The target is a TonB C-terminal domain-containing protein from Myxococcia, possibly a single domain of it: MTPPVLVAGPPLEYTQQALDREVEGVMVVECMVAVDGTVHACRVLKSLPFMDRTVVENLEHRRYKPATLGGKSLDVQYTFTIRLKIPR

The starting binder is an antibody Fv: VH: EVQLVESGGGVVQPGGSLRLSCAASGFTFSKHSMSWIRQAPGKGLEWVSGISRKGLRKYYRDSVKGRFTISRDNSRKTLYLQMNSLRAEDTAVYYCARYKAGKRPGGGMDYWGQGTTVTVSS VL: DIVMTQTPLSLPVTPGEPASISCRSNQDLEDNDGEYDLEWYLQKPGQSPRLLIYKASTRFSGVPDRFSGSGAGTDFTLRISRVEAEDVGVYYCMQTYDTPYTFGQGTKVDIK

Computed backbone of the complex, before any changes:
């Protein structure tokens, strides 16, 4: 089974509130990556202040080469680990 | 014109203290994370410390933790490095550098000062 | 700490010829966007360092296009397509993936 591979997506930018509080840490978000390469049905498992909606929206605008099993593409539930560092 | 000017270097004995300053001009200082980088004579570059744009986050290399304190005064557009308990291995040229402003990390240190020399002699 | 290893440490060059510098990390430098937190700096003799490349492959403003960066994961390369006399100096890679930020040892580029 091959995992999904990121093909394209918008850059992840901090919200003004997260910038002002200088938020950093790890978020964990679980989403479906469909056979058409789209991302949907996201659920935040580990949150950070002011960033949940922005991160979910960023992930939902990504495009992936879908996961395969035995050469066939399939929908998979995938766990995204998002490392938010102070912007520089 | 963007400028960063370091000052406060000098010669001190081991165990002594110095305070470095980095005066900023030509840009909005409060929008930039800042770092101190040093270079021992004949050696490579070494990142020493960093500070977030509002100063809420401060970072240090292990060899200076507890001895050095980074700070900034955004109203005076100045970055500082308080260096205590100085050792011979702290002898170096000390540079200040700004990170590129933005809402994303990873823009690089786009402007550097000329450096100020710190000599810790036994 | 993330260790950055440059090769070669000394690189004599002839003007007009290409040059390559390798930089390896002991840890993957991939960020949230699939880019790499890897920068290249040049320190010319008697000068402060200057930024050449950030995010592994993005040229900083004003840097000549003979400089290019490439690589992924743990292996990165700076290329100079045609070396000029003004390119003499020490080249450093640096990771900004995690603190403490760390430089490679430097590669001294000099004219034969």
């Amino acid at each position: 089974m091959t995992p999904p591979v990121l093909v394209a997506g918008p850059p992840l930018e901090y919200t003004q509130q997260a910038l002002d509080r200088e938020v950093e840490g790890v978020m964990v978000v679980e989403c479906m990556v469909a056979v058409d390469g789209t991302v949907h049905a996201c659920r935040v498992l580990k949150s950070l202040p002011f960033m949940d909606r922005t991160v979910v929206e960023n992930l939902e605008h990504r495009r992936y080469k879908p996961a395969t099993l035995g050469g066939k593409s399939l929908d998979v539930q995938y766990t995204f680990t998002i490392r938010l560092k102070i912007p520089r | 014109e963007v400028q960063l000017v370091e000052s406060g270097g000098g010669v001190v004995q081991p165990g002594g203290s110095l305070r470095l300053s980095c005066a900023a001009s030509g840009f909005t200082f409060s929008k930039h994370s800042m770092s101190w980088i040093r270079q021992a004579p004949g050696k490579g570059l070494e990142w020493v410390s960093g500070i977030s744009r509002k100063g809420l986050r401060k970072y240090y290399r292990d060899s200076v933790k507890g001895r050095f304190t980074i700070s900034r005064d955004n109203s005076r557009k100045t970055l500082y490095l308080q260096m205590n308990s100085l050792r011979a291995e702290d002898t170096a040229v000390y540079y200040c550098a700004r990170y590129k402003a933005g809402k994303r990390p990873g823009g690089g240190m786009d402007y550097w000062g000329q450096g100020t020399t710190v000599t810790v002699s036994s | 700490d993330i260790v950055m290893t440059q090769t070669p440490l000394s690189l004599p060059v002839t003007p007009g010829e290409p040059a390559s510098i390798s930089c390896r990390s002991n840890q993957d430098l991939e960020d949230n966007d699939g880019e790499y937190d890897l920068e290249w700096y040049l320190q010319k003799p008697g000068q402060s360092p200057r930024l050449l490349i950030y995010k592994a492959s993005t040229r900083f403003s004003g840097v000549p296009d003979r400089f290019s960066g490439s690589g992924a994961g743990t292996d990165f390369t700076l290329r100079i397509s045609r070396v000029e006399a003004e390119d003499v100096g020490v080249y450093y890679c640096m990771q900004t993936y995690d603190t403490p930020y760390t430089f490679g040892q430097g590669t001294k580029v000099d004219i034969k």

The site combines a loop from Pro10 to Tyr14, a helix running into Glu22 and Glu24, and a strand and tail from Thr81 to Arg88. Binder residues are labelled heavy or light and numbered sequentially along each chain; unlabelled residues are the target's. All structures and outcomes here are computed, not measured.

## Heavy Ser33 to Tyr

In CDR-H1, heavy Ser33 hydrogen-bonds to the Pro87 backbone and rests against Arg88. The Tyr mutant scores far below the starting design. The ring touches Ile86 and Arg88 but loses the hydrogen bond, suggesting that a small polar side chain fits the tail better.

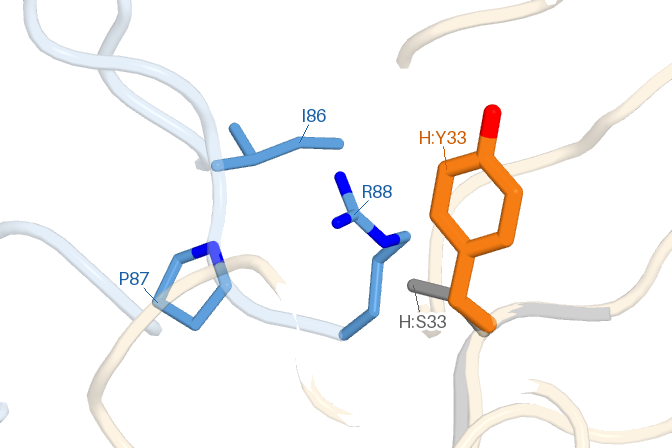
Heavy Ser33 to Tyr beside Ile86, Pro87 and Arg88, with the old side chain gray, the new one orange and the target blue. Throughout, dashed lines are the polar contacts of just the one model drawn; the text counts only contacts that most of the models share.

## Light Asp33 to His

Light Asp33, in CDR-L1, touches Pro11 and Leu12 and hydrogen-bonds to the Leu12 backbone. With His, the design falls far below the start. Those contacts survive, but light Asn32 leaves Leu12 and heavy Arg57 loses its salt bridge to Glu24. The added bulk or lost charge may unsettle the fit.

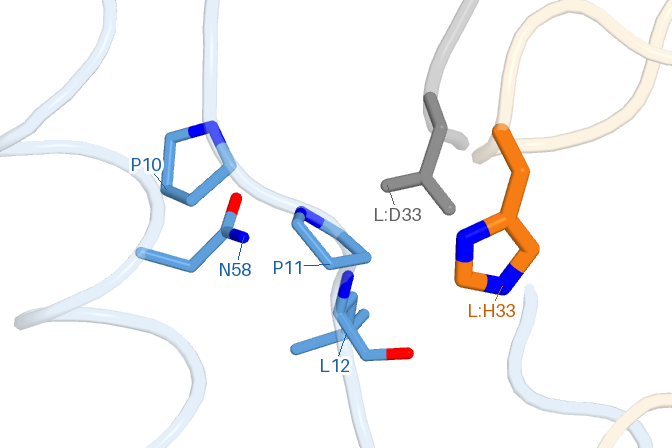
Light Asp33 to His near Pro10, Pro11 and Leu12.

## Heavy Gly107 to Leu

Heavy Gly107, in CDR-H3, only grazes Arg88. The Leu mutant scores above the start and becomes the best design so far. Leu makes no lasting target contact, so direct contacts do not explain the gain; it may steady the loop.

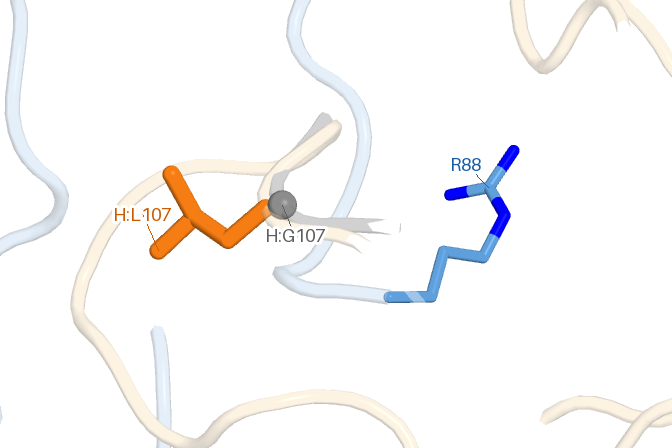
Heavy Gly107 to Leu, shown with Arg88.

## Heavy Ser52 to Asp

Heavy Ser52, in CDR-H2, hydrogen-bonds to Glu22. Asp here scores far below the best design so far. The mutant has no reliable predicted placement on the target, though a larger, negative side chain beside Glu22 would plausibly crowd and repel it.

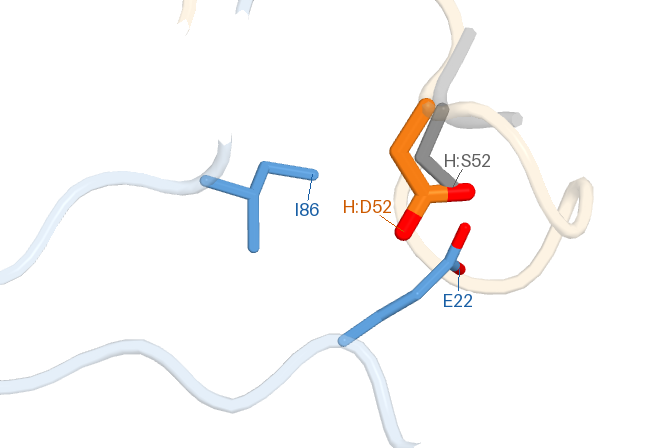
Heavy Ser52 to Asp, laid onto the earlier design's pose, near Glu22 and Ile86.

## Heavy Ser52 to Asn

Neutral Asn replaces the same serine, a hydrogen-bond partner of Glu22. This mutant also lands far below the best design so far. Its placement is again uncertain, and since Asn is uncharged, size seems a likely shared problem.

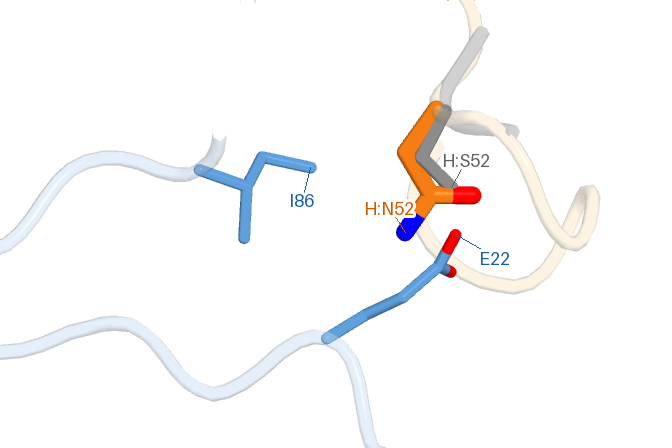
Heavy Ser52 to Asn, laid onto the earlier design's pose, near Glu22 and Ile86.

## Light Asp33 to Asn

Light Asp33 now touches Pro11 and bonds to the Leu12 backbone. Its amide counterpart scores below the best design so far. Asn keeps both contacts, while light Thr96 loses a backbone hydrogen bond to Lys85. Taken with His, this hints that the negative charge matters, although Asp forms no salt bridge with the target.

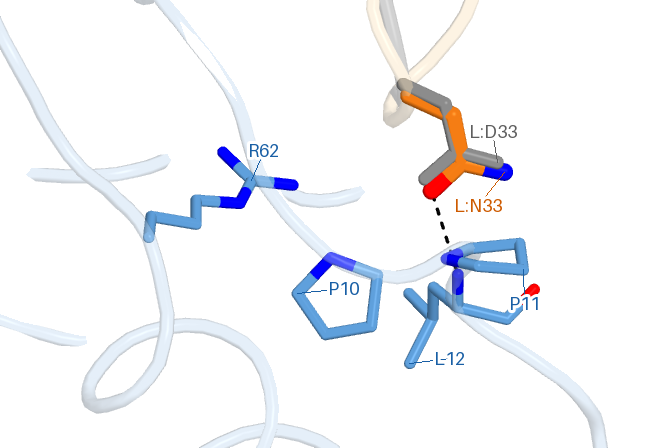
Light Asp33 to Asn near Pro11, Leu12 and Arg62.

## Heavy Pro105 to Ala

Heavy Pro105, in CDR-H3, lies against Lys85. Ala lifts the score above the best design so far, and the mutation is kept. The Lys85 contact remains, though heavy Lys54 loses its salt bridge to Asp20. Removing the rigid ring may let the loop settle, but the contacts show no clear cause.

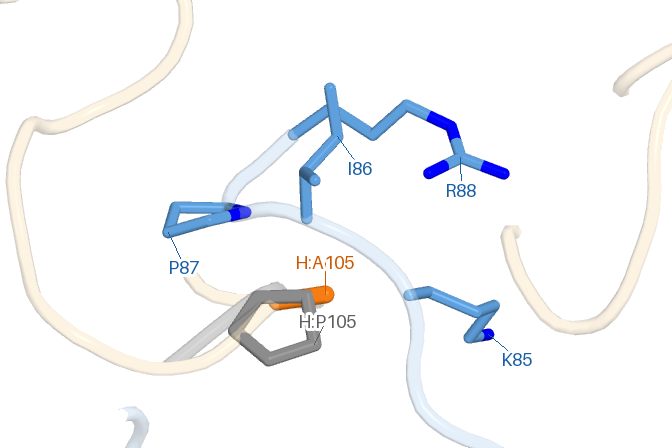
Heavy Pro105 to Ala beside the tail from Lys85 to Arg88.

## Light Gly34 to Gln

Light Gly34, in CDR-L1, brushes Leu6. The Gln mutant comes in below the best design so far. Gln only skims Val5 and Leu6, while light Asn32 loses its hydrogen bond to Arg62 and light Asp33 leaves Pro11. Glycine probably allows a loop shape that these neighbours need.

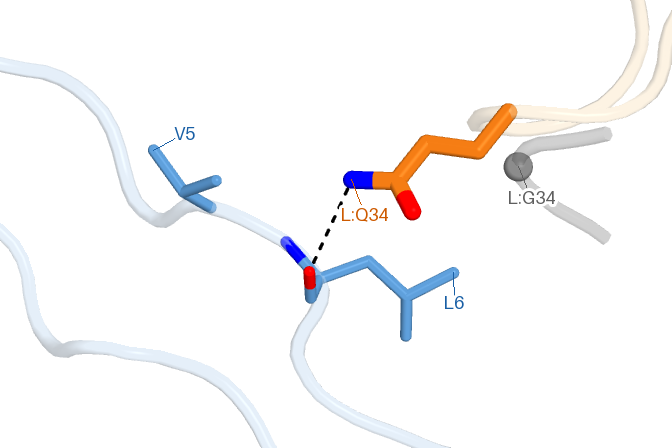
Light Gly34 to Gln near Val5 and Leu6.

## Light Tyr97 to His

In CDR-L3, light Tyr97 hydrogen-bonds to Arg83 and, through its backbone, to Lys85. His scores about level with the best design so far and is not kept. Only the backbone bond to Lys85 remains, so the bond to Arg83 appears dispensable.

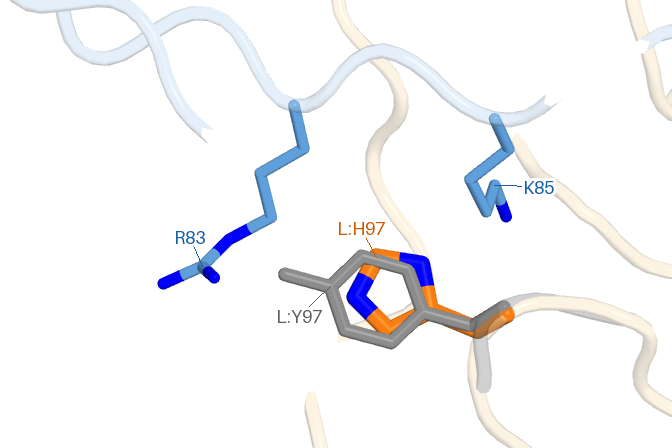
Light Tyr97 to His beside Arg83 and Lys85.

## Heavy Ser52 to Gly

This mutation removes the serine side chain that bonds to Glu22. The mutant scores above the best design so far and takes its place. Gly makes only glancing contact with Glu22 and Ile86, but heavy Arg57 gains packing and a backbone hydrogen bond with Glu22, and heavy Leu56 reaches Arg21. The freed space likely lets CDR-H2 close around Glu22.

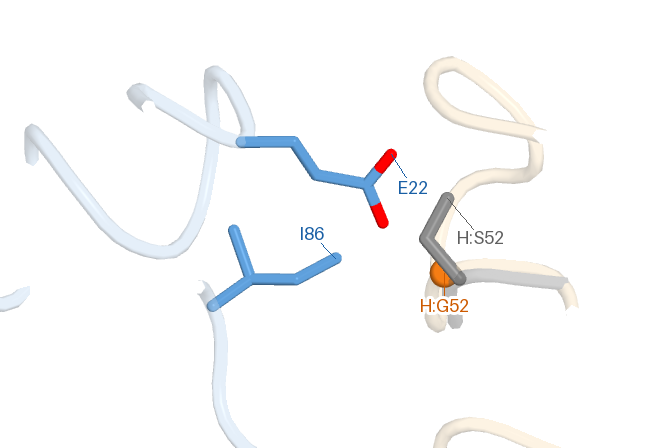
Heavy Ser52 to Gly near Glu22 and Ile86.

## Heavy Gly52 to Arg

Heavy Gly52 sits just at the edge of contact with Glu22 and Ile86. Arg drops the score far below the best design so far. It presses on both and forms a salt bridge with Glu24, but comes near the like-charged Arg88. Heavy Tyr59 loses Arg88 and heavy Arg57 loses Ile86, so crowding and repulsion seem to outweigh the new bridge.

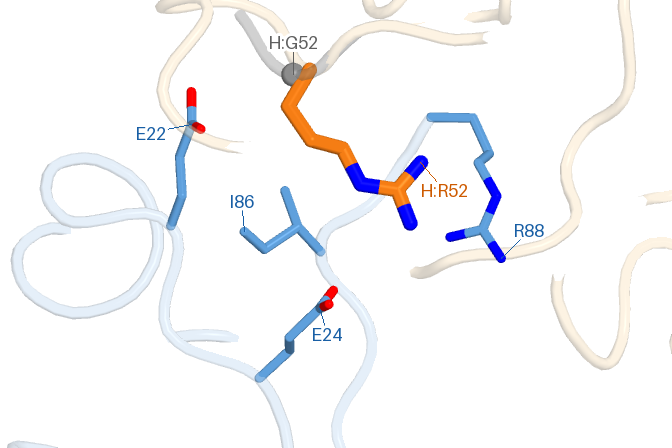
Heavy Gly52 to Arg among Glu22, Glu24, Ile86 and Arg88.

## Heavy Arg57 to Asn

Heavy Arg57, in CDR-H2, lies against Glu22, Glu24 and Ile86 and hydrogen-bonds with Glu22, through its own backbone and to that residue's. Asn leaves the score essentially unchanged, and Arg stays. The hydrogen bonds persist without the packing, which suggests that the long side chain adds little.

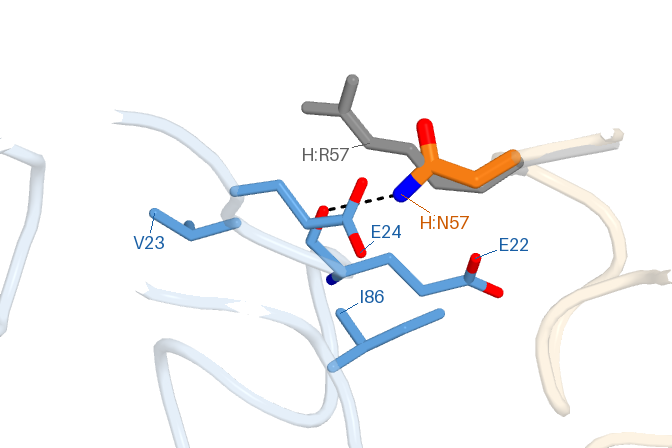
Heavy Arg57 to Asn near Glu22, Val23, Glu24 and Ile86.

## Heavy Gly52 to Asp

Asp enters where heavy Gly52 lightly touches Glu22 and Ile86. The result is far below the best design so far. Its carboxylate sits close to that of Glu22, and heavy Arg53 and heavy Leu56 lose their backbone bonds to that residue. Bulk and like charge probably both loosen the loop.

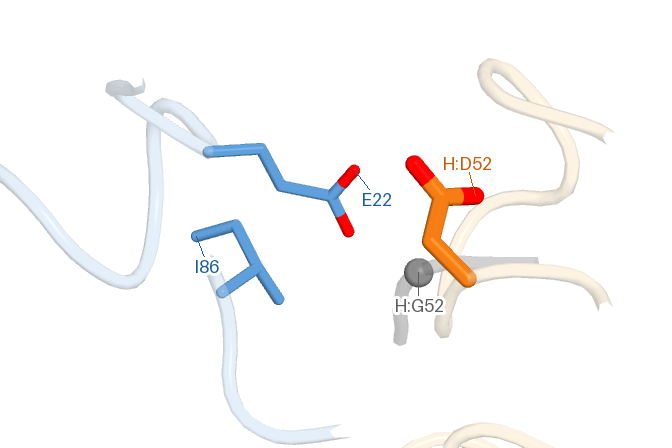
Heavy Gly52 to Asp near Glu22 and Ile86.

## Heavy Arg57 to Lys

Lys keeps the charge of heavy Arg57, which contacts Glu22, Glu24 and Ile86. The mutant roughly ties with the best design so far and is not adopted. Lys still touches Glu22 and Ile86 but gives up Glu24. Like Asn, it retains the bond from its own backbone to Glu22, perhaps the important one.

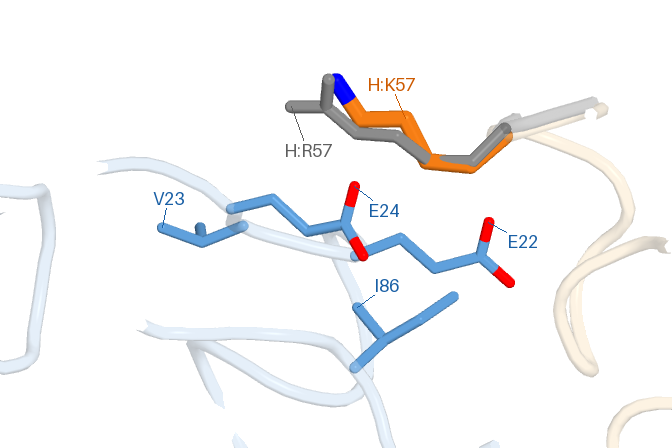
Heavy Arg57 to Lys near Glu22, Val23, Glu24 and Ile86.

## Light Tyr101 to Trp

Light Tyr101, in CDR-L3, hydrogen-bonds to Arg88. Trp scores below the best design so far. The larger ring lies against Arg88 without that bond, and heavy Gly106 loses its backbone pairing with Arg88 too. The target's last residue apparently prefers polar partners to extra aromatic surface.

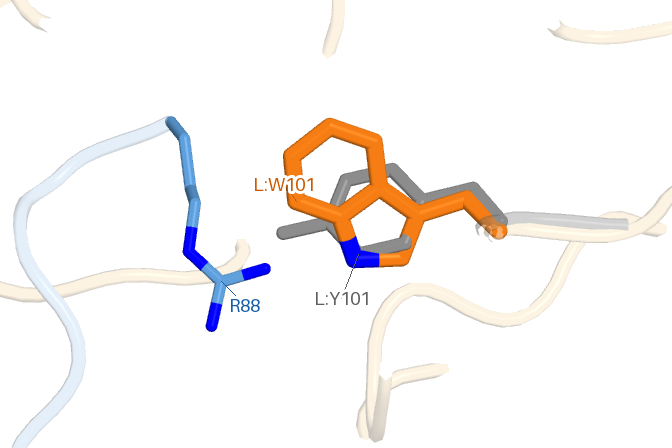
Light Tyr101 to Trp beside Arg88.

## Light Tyr97 to Glu

Light Tyr97 now rests on Arg83 and bonds through its backbone to Arg83 and Lys85. With Glu the score hardly moves, so Tyr remains. Glu trades the Arg83 contacts for a salt bridge with Lys85. The backbone bond to Lys85, shared by Tyr, His and Glu, may explain the tolerance.

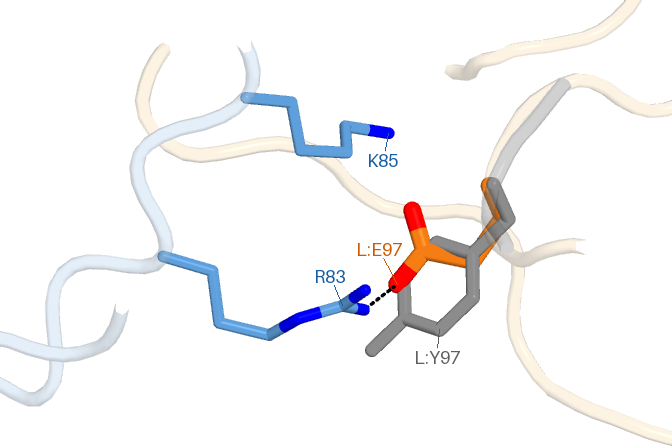
Light Tyr97 to Glu beside Arg83 and Lys85.

## Heavy Gly52 to Asn

Asn fills the gap that heavy Gly52 leaves by Glu22 and Ile86. It scores far below the best design so far. Although it hydrogen-bonds to Glu22 and touches Ile86, heavy Arg53 and heavy Lys54 lose their backbone bonds to Glu22. Even a neutral side chain of this size seems to displace the loop.

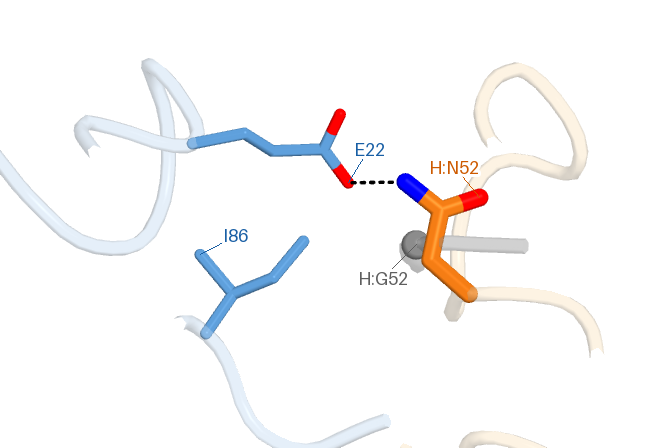
Heavy Gly52 to Asn near Glu22 and Ile86.

## What the target wants

The overall best design carries heavy Gly107 to Leu, heavy Pro105 to Ala and heavy Ser52 to Gly. It scores far above the start, with a confidently predicted interface: VH: EVQLVESGGGVVQPGGSLRLSCAASGFTFSKHSMSWIRQAPGKGLEWVSGIGRKGLRKYYRDSVKGRFTISRDNSRKTLYLQMNSLRAEDTAVYYCARYKAGKRAGLGMDYWGQGTTVTVSS VL: DIVMTQTPLSLPVTPGEPASISCRSNQDLEDNDGEYDLEWYLQKPGQSPRLLIYKASTRFSGVPDRFSGSGAGTDFTLRISRVEAEDVGVYYCMQTYDTPYTFGQGTKVDIK

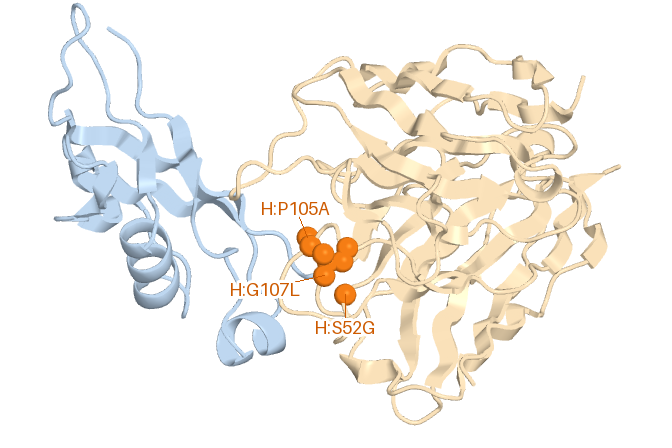
The final complex, with the target pale blue, the binder pale orange and the side chains that differ from the start as orange spheres.

The predictions favor a CDR-H2 that holds Glu22 with the backbones of heavy Arg53, Lys54, Leu56 and Arg57. Heavy position 52 does best as Gly; avoid anything larger than Ser there, whether the side chain is acidic, basic or neutral.

At the target's tail, they favor small, polar heavy Ser33 against the Pro87 backbone and the hydroxyl of light Tyr101 against Arg88. Heavy Tyr59, Tyr99 and Gly106 also surround Arg88, and light Asp37 pairs with Lys85. In CDR-H3, Ala is preferred at heavy 105 and Leu at heavy 107, possibly for loop shape.

By Pro11 and Leu12, the predictions favor acidic light Asp33 and flexible light Gly34. Heavy 57 and light 97 accept different side chains while keeping backbone bonds to Glu22 and Lys85, respectively. Across this site, avoid buying a new side-chain contact at the cost of the backbone hydrogen bonds around Glu22 and the tail.